Student: What is the target, and where does the antibody sit on it?

Tutor: It is a MoaD/ThiS family protein from a Chloroflexota bacterium, possibly one domain of it. The site spans helices and adjoining loops, with acidic side chains near a small hydrophobic patch. Every structure and outcome here is a computer prediction, and none is measured.

Student: Here is the target sequence: MAKVFVPALMRKLSNEEPVVDIPGKTLREVVNNLDDAYPGMKDLIIENGRVRPGLALAVDGVMSATGLMAKVPEDGEVHILPAIGGG

And the starting antibody Fv: VH: EVQLVQSGAELKKPGESLKISCKASGYDVLRSYIVWVRQMPGEGLEWMGSIHLLIELIRYSLSFEGRVTFSVDKSTTTAYLQWSSLKVSDSAIYYCARRSQLRGGKYYFDPWGQGTLVTVSS VL: DIVMTQSPSSLSASVGDRVTITCRASQSIDDRLNWYQQKPGKAPKVLIYAADKLQSGIPSRFSGSGSGSHFTLTISSLQPEDFATYYCQEYDDDSRFTFGQGTKVEIK

Predicted structure:
């Protein structure tokens, strides 16, 4: 199970939980499984088959260079972050 | 019991506005999408678009963008489909349906509302 | 955009016949295809999802097959209650949906 850190903007969908446990070996699988658990998450993350402009995904603190194909360790951490800074 | 109940048939004239409803109950409605589907007389099914009831994220079919408006009332778990100015060519049956979600990003529409017949004539 | 071509547009068959309806996509859609039945005056009902999975409560005489761009719906032994129009439906990674134009099945 990866720990997925949900940004405040998306927490309505996760019942205000900031961290959720989601299976997946790639970011694509994690995002699909996140959406299976919390319908609507994928549409906030993905557009035209890619991470939406203005968001970034990090695996164990490293920004994904391969996008949704990036591998996720079994006990890894996935952060969904604003790409241009906080607010 | 999962139900989508649509508002009744409408008889309208060209140029009039219209808002029809789809009330959903019996499931976690706010965390789900409702879709709208048009069926013109004697024709097939056309997906018009989808709306997520909690976050109000809307996705219109390209054929319908700018021609209709989706909205929601979260407190009554009701989705709405609106026209600002009806045309005779808007005469059709309009269905709402729940977009059921399956593992791995798989979807289908189930259940469906009973349909709302909209007739636009001079 | 993906073009869905469903064939035949209509057919007539007798009770007990095996009926096959096809749906072709203009590009590969893996297994992102569903089949619906619509009887006159009624809302559609899903029969098959993910190309070949039978929906709960649907008789086992209905089956789906195919992957990629070529899909079939088969009714192994047509019953009087099966006269209806059948639609395939595809969707993409952005959850945009397209129905085939439909196949009307009439019982002789």

Numbering is sequential along each chain, with H: for heavy, L: for light and no prefix for the target.

H:R103, in CDR-H3, grazes D36. With H:R103K, is the binder predicted to become less sticky?

Tutor: No, about equally sticky, so the starting design stays. Lysine keeps both the positive charge and the marginal contact.

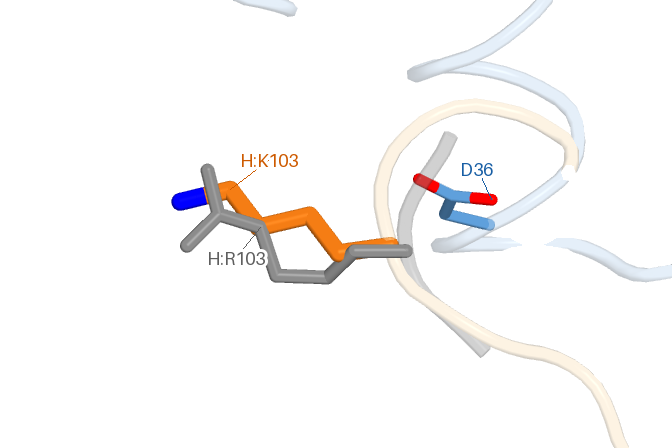
H:R103K beside D36, with the old side chain gray, the new one orange and target residues blue. Here and below, any dashes link polar atoms that lie close in one sampled model; the description keeps to bonds found in a majority of the models.

Student: Its neighbour H:L102 also just brushes D36. Should H:L102R go into affinity maturation?

Tutor: It's optional; predicted binding hardly moves, and we leave it out. Arginine also only brushes D36, forming no salt bridge.

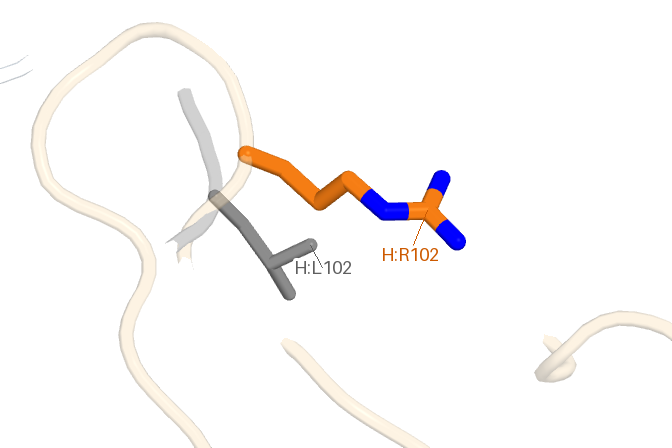
H:L102R, with no target residue near enough to draw.

Student: H:Y33 rests on G40 and hydrogen-bonds to D43, H:Y107 skims D35 and K42, and L:D94 lies against N48, bonding to its backbone. Summarise the consequence of H:Y33R, H:Y107Q and L:D94E together.

Tutor: Reduced predicted binding. The mutant has no reliable docked position, so its contacts can't be read, and no single swap can be blamed.

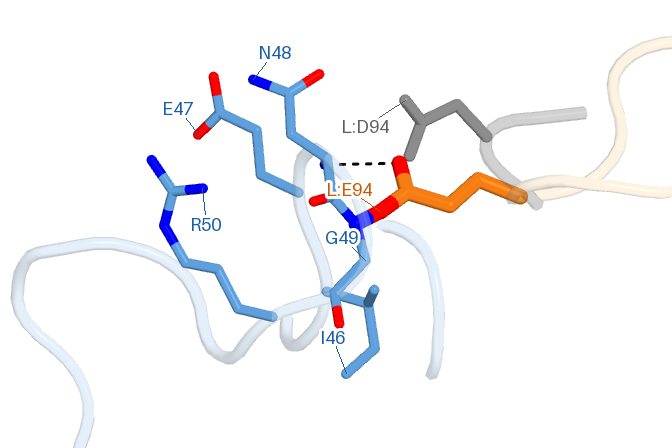
L:D94E beside the target stretch from I46 to R50.

Student: L:R32, in CDR-L1, has no lasting target contact. Would dropping L:R32N from the panel mean missing a better binder?

Tutor: No, it is predicted to bind about the same. Asparagine doesn't engage the target either.

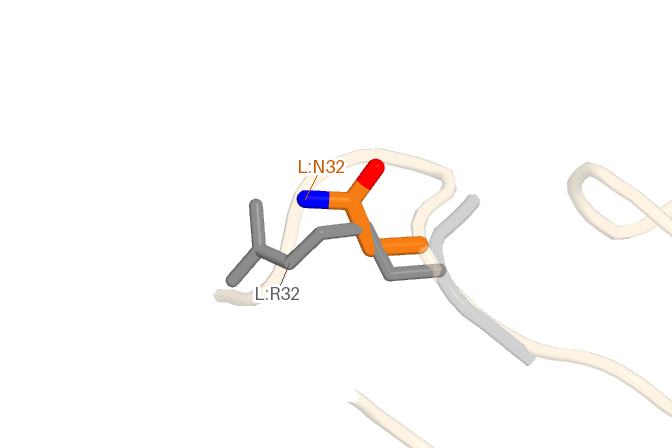
L:R32N, with no target residue within drawing range.

Student: Back to H:Y33 in CDR-H1, which touches G40 and D43. Is binding lost with H:Y33V alone?

Tutor: No, it's predicted to be preserved, and the starting design remains. Valine hardly reaches D43, but H:H52 now packs against L13, H:L57 against L44, and H:R59 bonds to the D43 backbone. Those gains may offset the tyrosine's lost contacts.

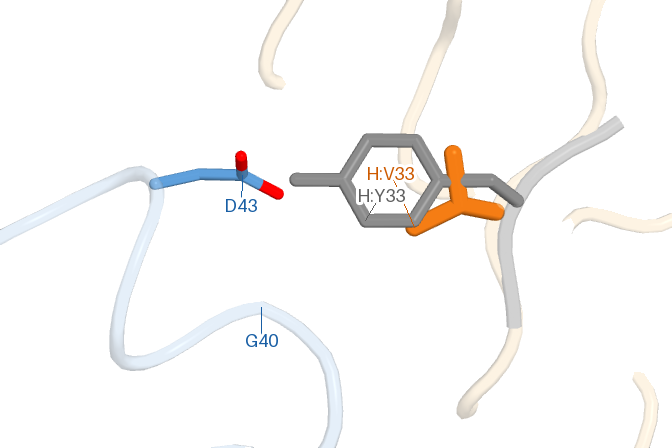
H:Y33V beside G40 and D43.

Student: Now H:Y33D with H:L102D and H:G105M, where the latter two old residues graze D36. Does the binder become less sticky?

Tutor: Yes, far less in the prediction, with no dependable binding arrangement. Two new carboxylates near D43 and D36 could be repelled, and methionine might crowd the loop, but these causes can't be separated.

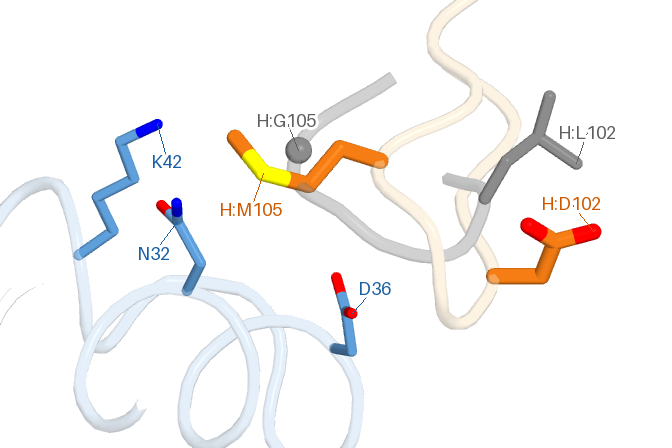
H:G105M and H:L102D, overlaid on the earlier design's pose, with N32, D36 and K42.

Student: H:R59, in CDR-H2, forms a salt bridge with D43 but sits near the positive R52. Should H:R59T go into maturation?

Tutor: No, it is predicted to undermine binding, and the docking becomes uncertain. Threonine is short and neutral, so losing the salt bridge probably outweighs any relief from repulsion.

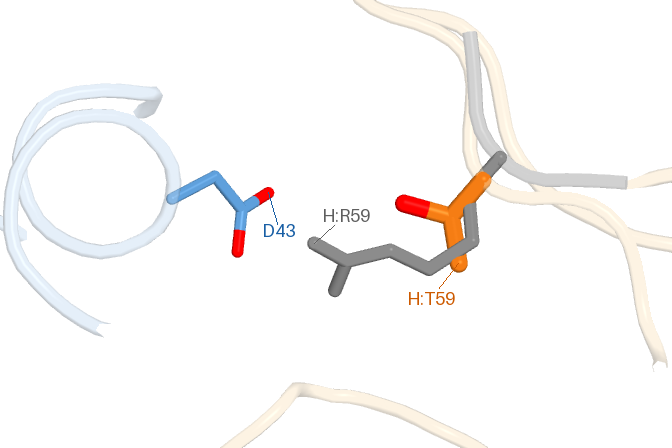
H:R59T beside D43.

Student: H:I55, in the same loop, nestles against L13 and L44. How would you summarise H:I55Q?

Tutor: Reduced predicted binding, again without a trustworthy placement. A polar amide is probably a poor partner for two leucines.

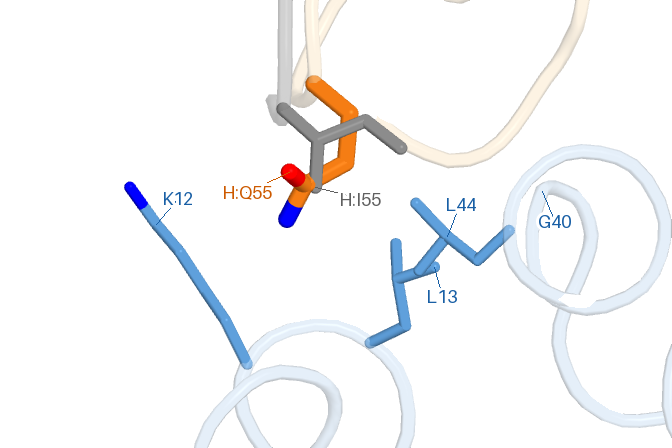
H:I55Q among K12, L13, G40 and L44.

Student: H:Q101 hydrogen-bonds to the side chain and backbone of D35 and leans on P39. Take H:Q101N with H:Y33V and H:R103K. Would dropping this mutant mean missing a better binder?

Tutor: Yes, it is predicted to bind far better, and becomes the best design so far. The shorter asparagine keeps those contacts and also packs against D36. H:V33 and H:K103 touch the target only lightly, and the CDR-H2 gains seen with valine return. Since those two swaps were each neutral alone, asparagine may be the difference, but it might need their company.

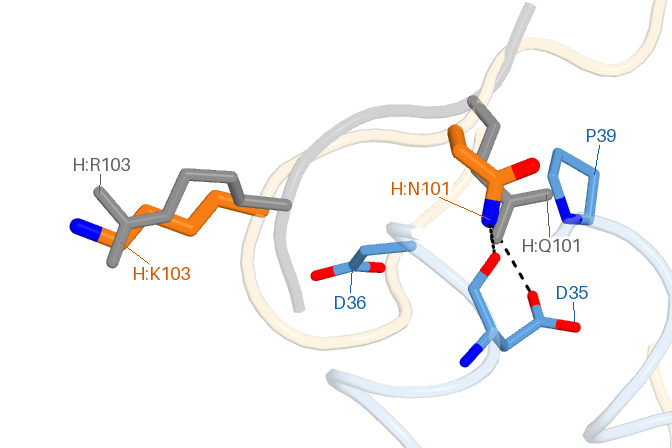
H:Q101N and H:R103K with D35, D36 and P39.

Student: On that new background, H:K106 only skims D36. Is binding lost with H:K106M?

Tutor: No, predicted binding holds, and we keep lysine. Methionine makes no consistent contact, suggesting that the charge contributes little.

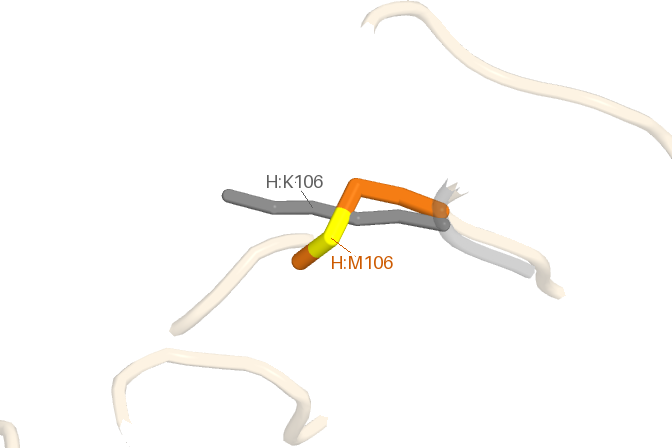
H:K106M, with no target residue close enough to show.

Student: H:Y108, further along CDR-H3, has no stable target contact. Does H:Y108I make the binder less sticky?

Tutor: No, it is predicted to be stickier, so we carry it forward. Isoleucine doesn't engage the target either, and H:N101 loses its packing on P39. The contacts don't explain the gain.

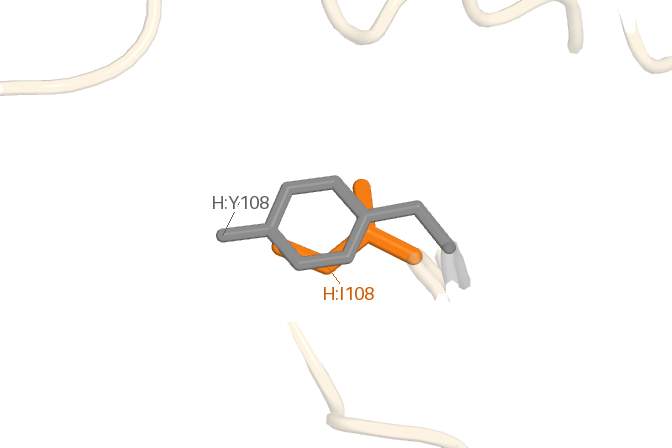
H:Y108I, with no target residue near enough to appear.

Student: At this point H:L54 grazes K12, H:R99 forms a salt bridge with D43, and H:L102 brushes D36. Should H:L54M, H:R99F and H:L102W go into maturation together?

Tutor: No, they are predicted to undermine binding severely, leaving no credible docked arrangement. Phenylalanine can't replace the charge pairing with D43, which is a plausible cause, though the other swaps may contribute.

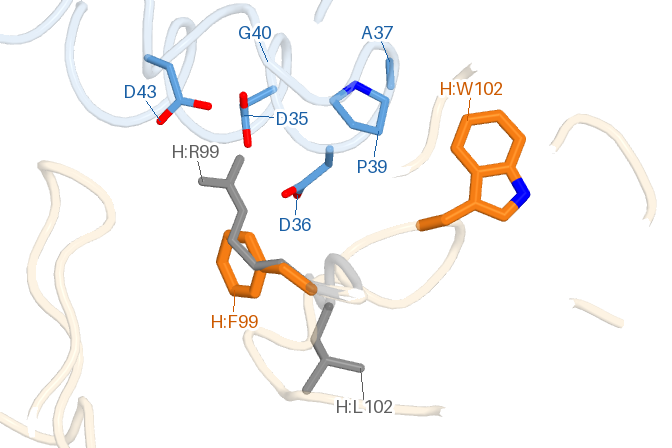
H:L102W and H:R99F, overlaid on the earlier design's pose, with D35, D36, P39 and D43.

Student: H:L102 still only brushes D36. Summarise H:L102R on the present background.

Tutor: Enhanced predicted binding, giving a new best design so far. Arginine's own contact stays marginal, while H:R31 gains a hydrogen bond to the A37 backbone and H:R59 loses its bond to the D43 backbone. Extra positive charge may suit this acidic surface, but the same swap was neutral earlier, so any benefit seems to depend on context.

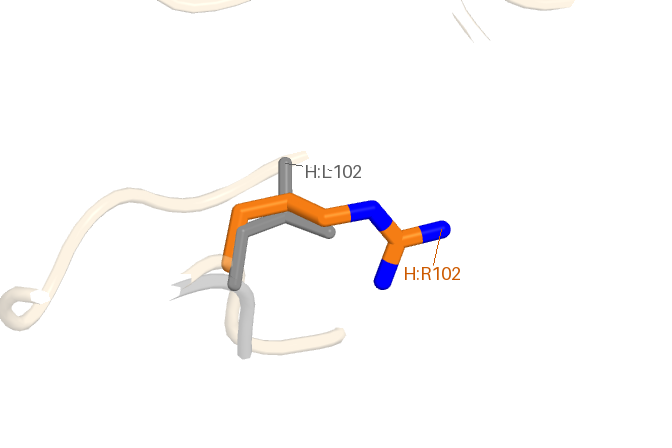
H:L102R, with no target residue in drawing range.

Student: H:I58 and L:Q55 have no persistent target contact, while L:S95 hydrogen-bonds to D43. Would dropping the mutant with H:I58T, L:Q55E and L:S95G mean missing a better binder?

Tutor: Yes, it is predicted to bind better, and all three carry forward. None of the new residues holds a target contact, but L:D93 gains a salt bridge with K42. Glycine might let CDR-L3 adjust, though no swap can be credited individually.

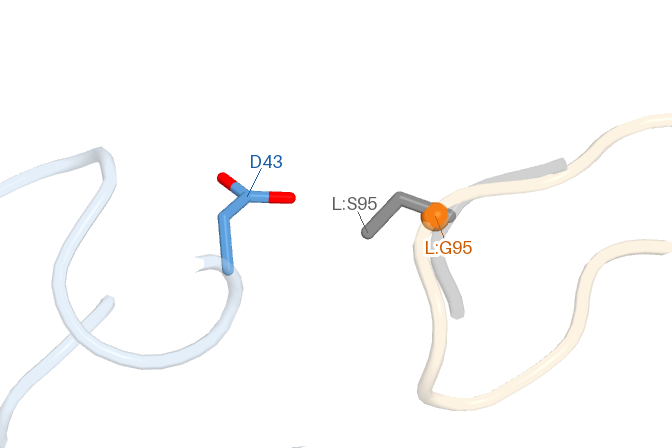
L:S95G near D43.

Student: H:V33 grazes D43, and the H:G104 backbone bonds to D36. L:D94 rests on E47 and bonds to the N48 and G49 backbones. Is binding lost with H:V33T, H:G104L and L:D94N?

Tutor: Yes, predicted binding falls sharply, so we keep none of them. Threonine and leucine retain the old contacts. L:N94 packs against E47 and N48 and hydrogen-bonds to N48, but loses both backbone bonds, which a carboxylate may accept better. Elsewhere, H:H52 comes off L13, H:I55 comes off K12, and H:R59 nears the like-charged R52. The blame could be shared.

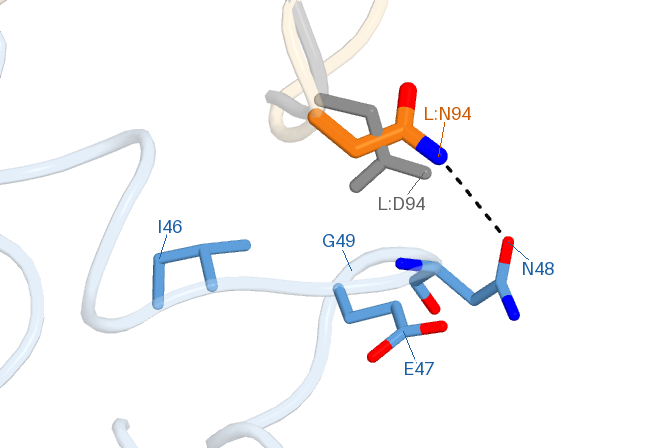
L:D94N beside I46, E47, N48 and G49.

Student: H:Y107 now hydrogen-bonds to D35 and lies against K42. With H:Y107D, does the binder become less sticky?

Tutor: Yes, far less in the prediction, so tyrosine stays. Aspartate forms a salt bridge with K42 but puts negative charge beside D35. Three other links go: H:N101 to D36, the H:G105 backbone to K42, and L:D93 to K42. H:R59 also approaches R52. One new ion pair apparently can't pay for the repulsion and the disrupted network.

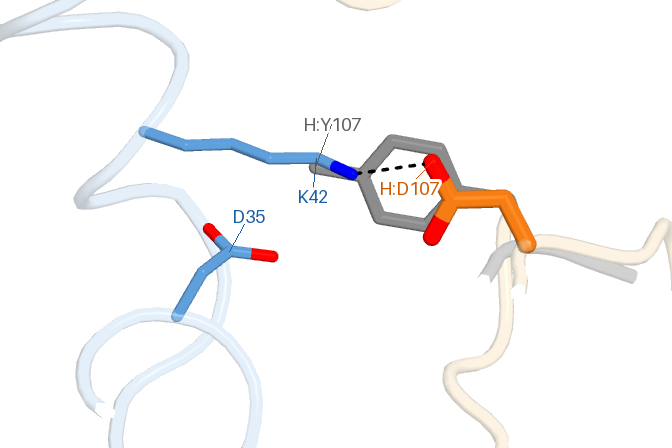
H:Y107D with D35 and K42.

Student: Which design is best overall?

Tutor: The one carrying H:Y33V, H:I58T, H:Q101N, H:L102R, H:R103K, H:Y108I, L:Q55E and L:S95G. It is predicted to bind far better than the start, with a confidently modelled interface.

Its sequence is: VH: EVQLVQSGAELKKPGESLKISCKASGYDVLRSVIVWVRQMPGEGLEWMGSIHLLIELTRYSLSFEGRVTFSVDKSTTTAYLQWSSLKVSDSAIYYCARRSNRKGGKYIFDPWGQGTLVTVSS VL: DIVMTQSPSSLSASVGDRVTITCRASQSIDDRLNWYQQKPGKAPKVLIYAADKLESGIPSRFSGSGSGSHFTLTISSLQPEDFATYYCQEYDDDGRFTFGQGTKVEIK

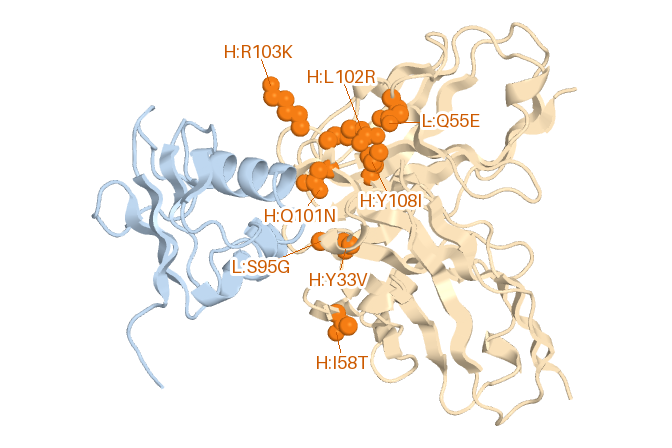
The final complex, with the target pale blue, the binder pale orange and the changed side chains as orange spheres.

Student: So what does this target want from a binder?

Tutor: The predictions favor a hydrophobic side chain at H:I55 against L13 and L44, supported by H:H52 and H:L54, and positive partners for D43 at H:R59 and probably H:R99.

Around D35 and D36 they favor neutral hydrogen bonding, from H:N101, H:Y107 and the backbones of H:G104 and H:G105. Negative charge appears to fit on the light chain, where L:D93 pairs with R28 and K42, and L:D94 meets the N48 and G49 backbones.

They disfavor making H:I55 polar, removing the arginines facing D43, and placing carboxylates beside the target's aspartates. Positions with little direct contact, such as H:102 and H:108, are worth varying, and a neutral swap deserves another try once its surroundings change.